Designing a minibinder against a phage tail protein

The starting design is a 77-residue minibinder with three helices, which rests its first and third helices against a phage tail protein. All structures and binding outcomes described here come from prediction, and none has been measured.

Target sequence: MATYPWLPDWYDVQGFPFAEGAVRALLEPLFPTNVDGAVEVVNQLPDAVLDTGWFGRILFIARFGGAGDIRKDQAAMQIAAITNSPTDSQVLTGFVRDVLVCVDDPIEVELEDGRAATITAVSEMTGPEEIPGLEYDERIVPSTFLFTFDNPLSTPDYSDHLGI

Starting binder sequence: SSSMTYSKRLAAVRDKMQAVYDEALEKGESEEDFIEKLSEIVDEAISKADPKRGRRLIRMIRLLKDFFLALFRKKQQ

Backbone model:
């Protein structure tokens, strides 16, 4: 665990919700892991994609907005399908959309650090057409969703340390 | 938490299917034998699922079976 001597000891560095990690945990198990069927679900693009020499099947997840407090987190998430084919990217985006709009019960996911998060609602919304750090390419198809997380506190309650 | 989450349960089923798929390709198994092995994985996962909390998990497990079967059929062409 990284140490941050410029922060108080009582501050929980891992207490802030990692919304991209929760969405990754939701989507990653939907795909095979062999080369024929794999889709990489990432919140950082591999160097090969950034160099434009590699275009496997990727779902790129980025939080660009939302609202949160000590009761819940609502994350506005761009999910971009990136493949070697504009048609394949549109199909992959459509599949992701269909899976996500069918969320009708709370979904418990496990982040890579072992924390659990509960996704209570997902709705499609209008969002950016641009993907930060990438030039426009028809093989990159973004869509936007608002995720609601139902941890009892989306931000830890630090009031005992703040004299509140 | 140490409890099995939805995502962890689905990933475990996916990994079992992946292993069966890889072996079936390596050994040249028939589609019929492959379908039987996938069906056994699905049946086991359903038997362990909570009927009230497991409907989404079961749906996605069946979707995974369809993905692996489609991939297998394409490799046989």

Binder residues Thr5 to Lys8 run along the target strand from Ile107 to Glu110. The rest of helix 1 passes over target Pro29 toward a loop bearing Thr33 and Asn34. Helix 3 lays hydrophobic side chains on target Leu30, Pro32 and Phe95. Each trial is compared with the reference, the best design so far, beginning with this one.

What does p.Gln18Glu, in binder helix 1, do? The variant is predicted to bind much more weakly. Gln18 hydrogen-bonds to the backbone and side chains of target Thr33 and Asn34, whereas the glutamate variant cannot be placed reliably. Glutamate has a similar shape but is charged and lacks the amide's hydrogen-bond donor, which this loop probably needs.

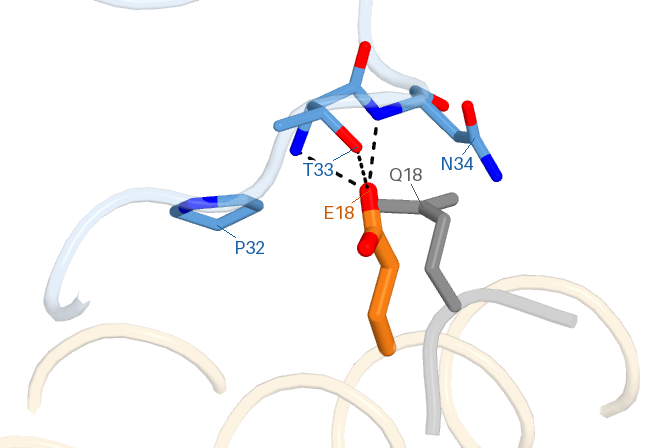
The change p.Gln18Glu, with the old side chain in gray, the new one in orange, and target Pro32, Thr33 and Asn34 in blue. These views use one predicted model apiece and draw its polar contacts as dashes; the text counts only contacts that most of the models share.

How does p.Thr5Met fare in the loop before helix 1? It is predicted to be tolerated, with no gain. Threonine lies against target Glu108, Val109 and Glu110, and the longer methionine also reaches Ala116. That extra reach seems to add little, and the reference keeps Thr5.

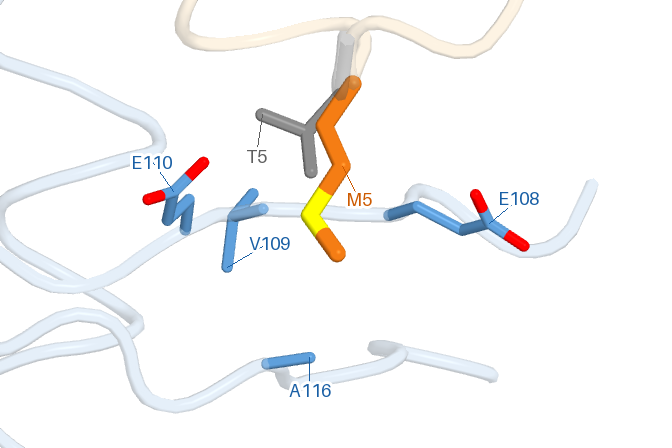
The change p.Thr5Met beside target Glu108, Val109, Glu110 and Ala116.

What follows from p.Tyr21Ser in helix 1? It is predicted to destabilize the complex severely. Tyr21 rests on target Asn34, and with serine no dependable binding arrangement emerges. Serine retains a hydroxyl but is presumably too short to replace the ring against that loop.

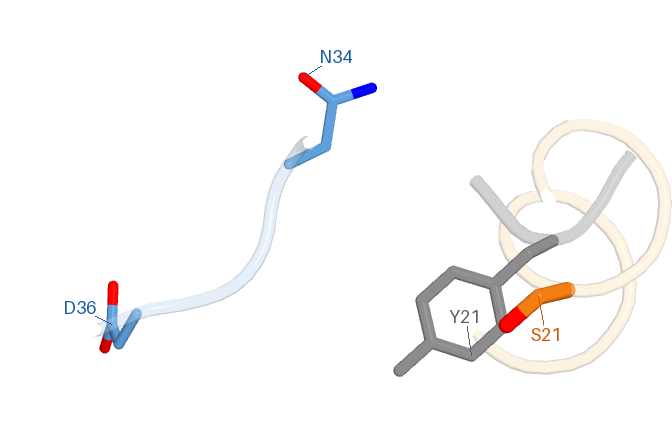
The change p.Tyr21Ser near target Asn34 and Asp36.

And what of p.Tyr21Leu? This variant is also expected to be a far weaker binder, with no reliable placement on the target. Hydrophobic bulk alone apparently cannot replace tyrosine against target Asn34. The flat ring, its far-reaching hydroxyl or both may matter, and Tyr21 stays.

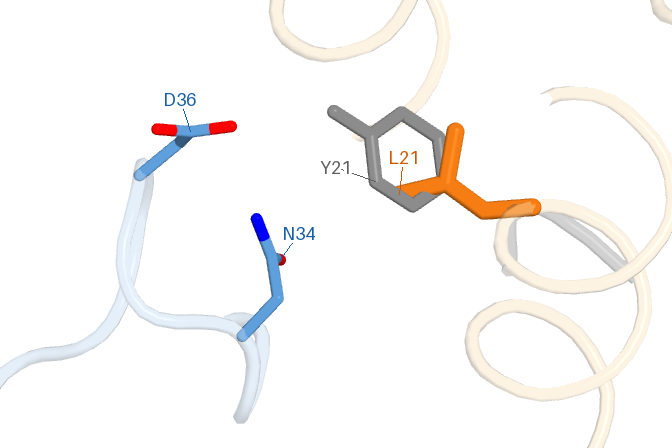
The p.Tyr21Leu variant laid onto the reference pose, with target Asn34 and Asp36.

What is the effect of p.Leu10Phe in helix 1? It is predicted to be highly damaging. Leu10 sits against Pro29 in a target helix, while the phenylalanine variant has no convincing docked position. A larger, rigid ring may not fit where the helices meet, so leucine is retained.

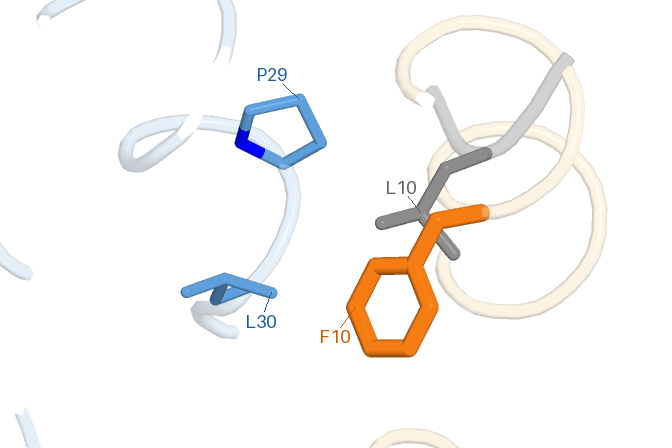
The change p.Leu10Phe beside target Pro29 and Leu30.

How does the complex respond to p.Ser7Arg, near the start of helix 1? The change is predicted to diminish binding sharply. Ser7 nestles against target Ala25 and Val109 and hydrogen-bonds to the backbone of Glu108 and Glu110. With arginine the binder's position becomes uncertain, plausibly because a long, charged side chain crowds this small site.

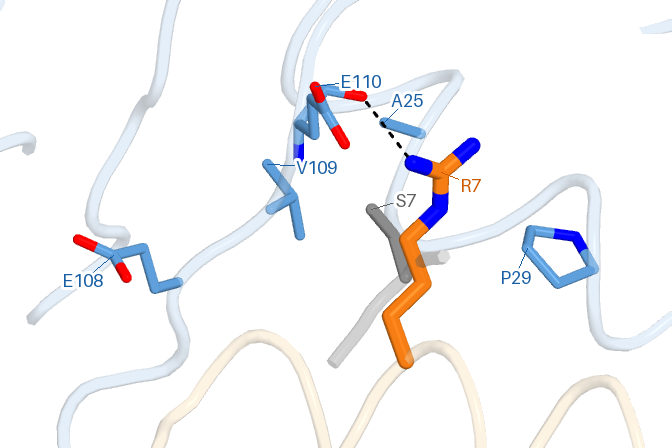
The change p.Ser7Arg among target Ala25, Pro29, Glu108, Val109 and Glu110.

What does p.Ser7Asn do at the same site? The variant is predicted to bind more tightly and becomes the reference. Asn7 keeps the contacts with target Ala25 and Val109 and the hydrogen bond to the Glu110 backbone, but loses the backbone pairing with Glu108. These contacts do not explain the gain, though asparagine may fill the space better than serine without arginine's bulk.

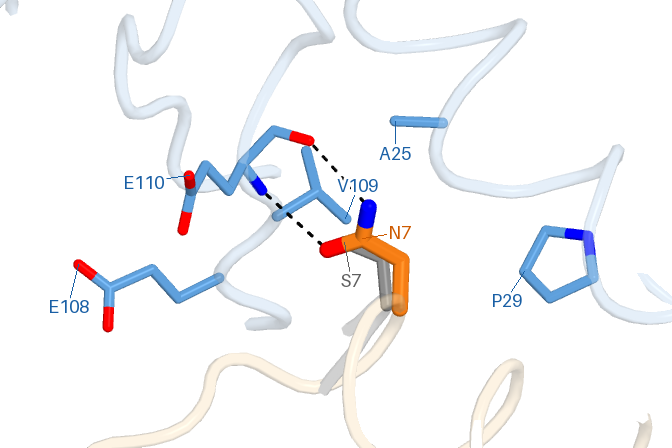
The change p.Ser7Asn among target Ala25, Pro29, Glu108, Val109 and Glu110.

What happens one residue along, with p.Lys8Asn? Predicted binding is about the same. In this reference Lys8 lies against target Glu110, and asparagine hydrogen-bonds to that residue instead. One contact seems to substitute for the other, and Lys8 stays.

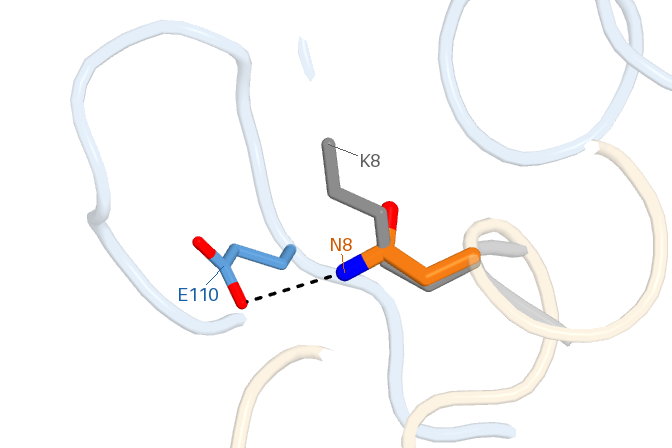
The change p.Lys8Asn beside target Glu110.

How does p.Gln18Asn affect binding? It is predicted to stabilize the complex and is carried forward. In the reference, Gln18 hydrogen-bonds to the backbone of target Thr33 and Asn34, but to the side chain of Thr33 alone. Asn18 keeps these bonds and adds one to the Asn34 side chain, while binder Arg14 gains contact with target Pro32. Taken with the glutamate result, this suggests that the loop prefers a neutral amide, and that the shorter one fits better.

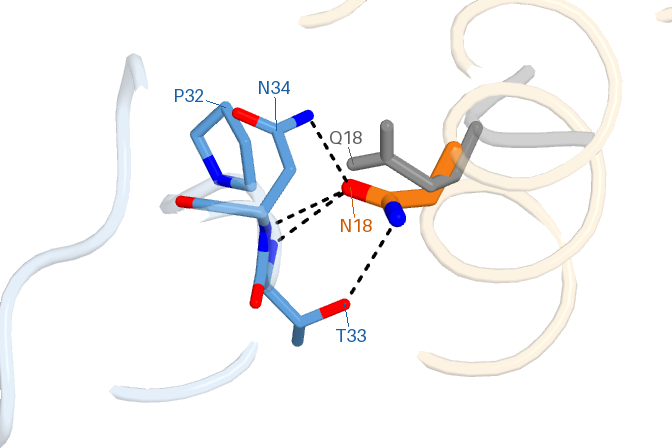
The change p.Gln18Asn against target Pro32, Thr33 and Asn34.

With Asn18 in place, what does p.Lys8Asn do? It is again predicted to be tolerated without benefit, and is not kept. Lysine leans on target Glu110, whereas asparagine now only grazes it. This side-chain contact therefore appears to contribute little.

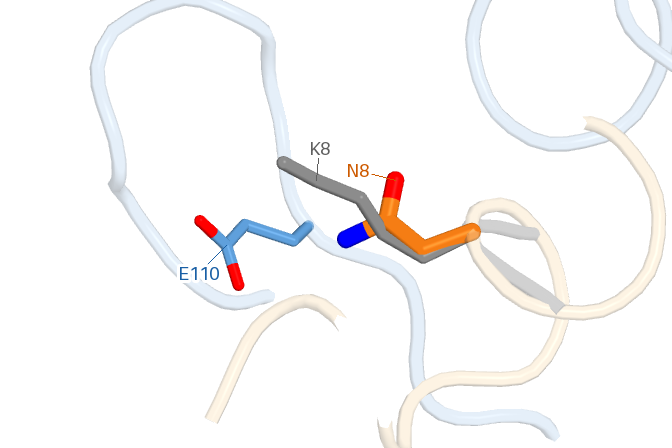
The change p.Lys8Asn with target Glu110.

What comes of restoring serine through p.Asn7Ser? The variant is expected to be a weaker binder, so Asn7 remains. Serine regains the backbone pairing with target Glu108, but binder Thr5 loses touch with target Glu110, and binder Leu10 with target Leu30. Asparagine may thus help by seating its neighbors better.

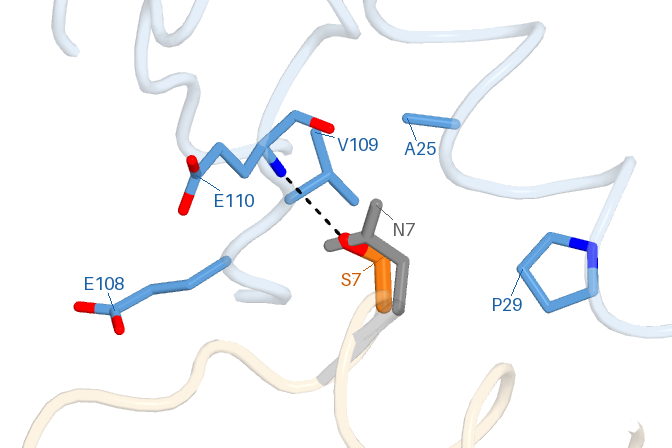
The change p.Asn7Ser among target Ala25, Pro29, Glu108, Val109 and Glu110.

How does p.Leu10Ser compare with the reference? It is predicted to bind far more weakly. Leu10 covers target Pro29 and Leu30, while serine reaches only Pro29, and a new contact between binder Arg56 and target Cys102 does not compensate. Since phenylalanine also fares badly, the site seems to need a hydrophobic side chain of about leucine's size and shape.

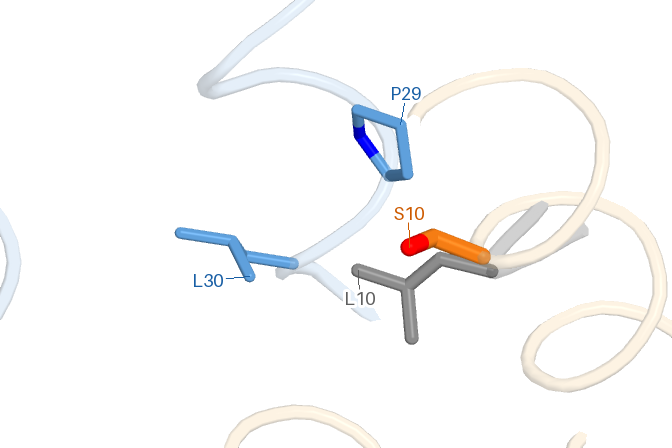
The change p.Leu10Ser beside target Pro29 and Leu30.

What does p.Met60Tyr do in helix 3? It is predicted to leave binding essentially unchanged. Tyrosine keeps methionine's contact with target Leu30 and adds a hydrogen bond to the Val99 backbone, and binder Arg56 now touches target Val103. However, binder Ala11 leaves target Pro29, and binder Asn18 loses its bond to the target Asn34 side chain. Gains and losses may cancel, and Met60 stays.

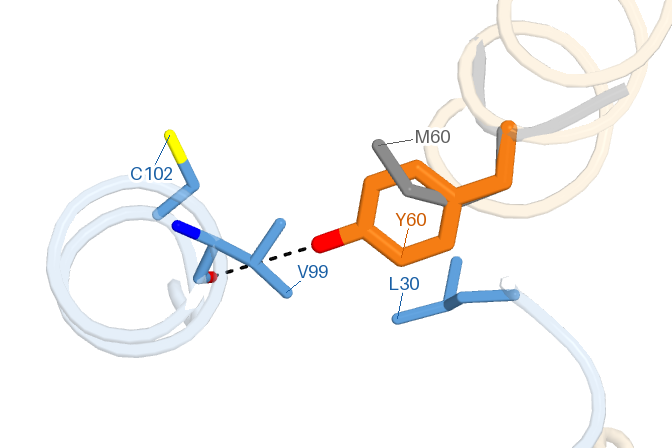
The change p.Met60Tyr near target Leu30, Val99 and Cys102.

What is the result of p.Glu36Ala in binder helix 2? The variant is expected to bind about as well as the reference, which stands. Neither residue makes a consistent contact with the target, which probably explains why removing the charge matters so little.

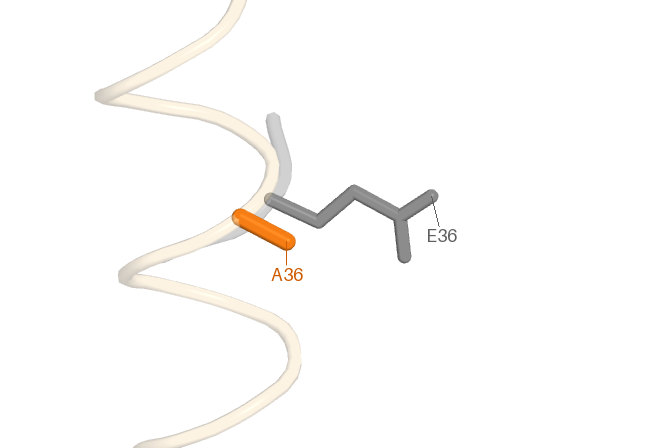
The change p.Glu36Ala, with no target residue close enough to be drawn.

How does p.Arg56Phe fare in helix 3? It is predicted to boost binding and enters the reference. Arg56 forms a salt bridge with target Asp104 and touches Ile107. Phe56 gives up the salt bridge, settles among Leu26, Val99, Cys102, Val103 and Ile107, and makes a backbone hydrogen bond with Asp105. This largely nonpolar patch likely suits an aromatic ring better than a charged group. Elsewhere, binder Tyr6 and Arg55 gain hydrogen bonds to the backbone of target Leu26 and Asp104 respectively, and binder Arg14 gains contact with target Pro29 as binder Ala11 loses it.

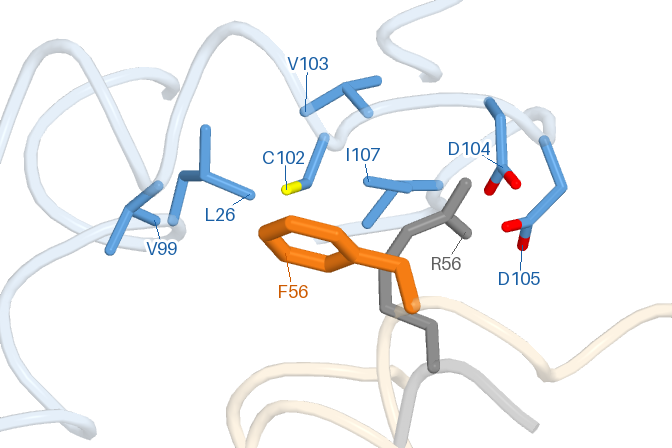
The change p.Arg56Phe among target Leu26, Val99, Cys102, Val103, Asp104, Asp105 and Ile107.

What does p.Gly54Tyr do nearby in helix 3? It is predicted to be tolerated but brings no advantage, so Gly54 stays. Glycine and tyrosine both merely brush target Asp105, although binder Arg55 gains packing and a backbone hydrogen bond with that residue. The added ring seems to find little surface to cover.

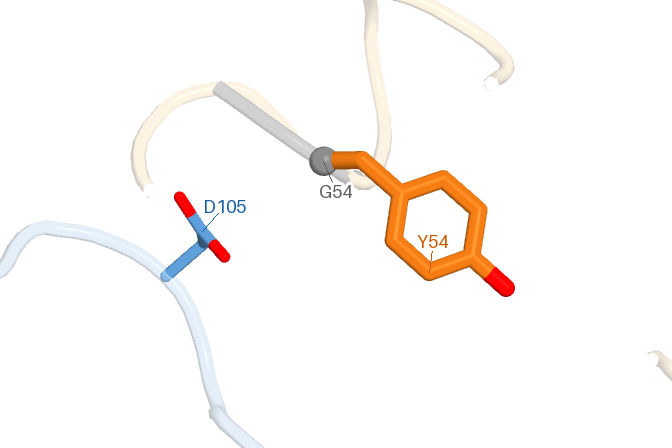
The change p.Gly54Tyr near target Asp105.

The best design overall carries p.Ser7Asn + p.Gln18Asn + p.Arg56Phe. It is predicted to bind much more tightly than the starting design, and its interface is modelled with confidence.

Final binder sequence: SSSMTYNKRLAAVRDKMNAVYDEALEKGESEEDFIEKLSEIVDEAISKADPKRGRFLIRMIRLLKDFFLALFRKKQQ

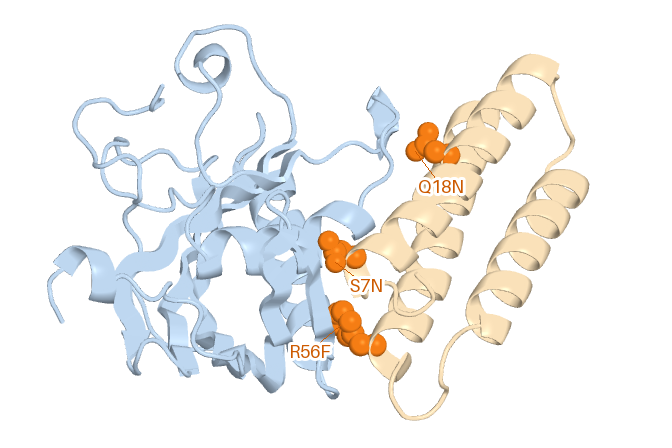
The whole final complex, with the target in pale blue, the binder in pale orange and the side chains that differ from the start as orange spheres.

For this target, the predictions favor closely fitted side chains along binder helix 1. They prefer asparagine at position 7 against target Ala25 and Val109, leucine at 10 over Pro29 and Leu30, asparagine at 18 by the Thr33 loop, and tyrosine at 21 on Asn34. On helix 3 they favor phenylalanine at 56, in the nonpolar patch around target Val99 and Ile107.

In the final model, binder Met60, Leu63, Leu64, Phe67, Phe68 and Leu71 together cover target Leu30, Pro32 and Phe95. Salt bridges join binder Arg14 to target Glu28, binder Arg55 and Arg59 to target Asp104, and binder Lys75 to target Asp36. Of these binder positions only 60 is varied, so the importance of the rest is inferred from contacts alone.

Binder positions 5, 8, 36, 54 and 60 accept the changes tried without predicted gain. The predictions argue against a long, charged side chain at 7, a bulky ring or small polar residue at 10, an acid at 18, and replacing the tyrosine at 21 with a small or aliphatic residue.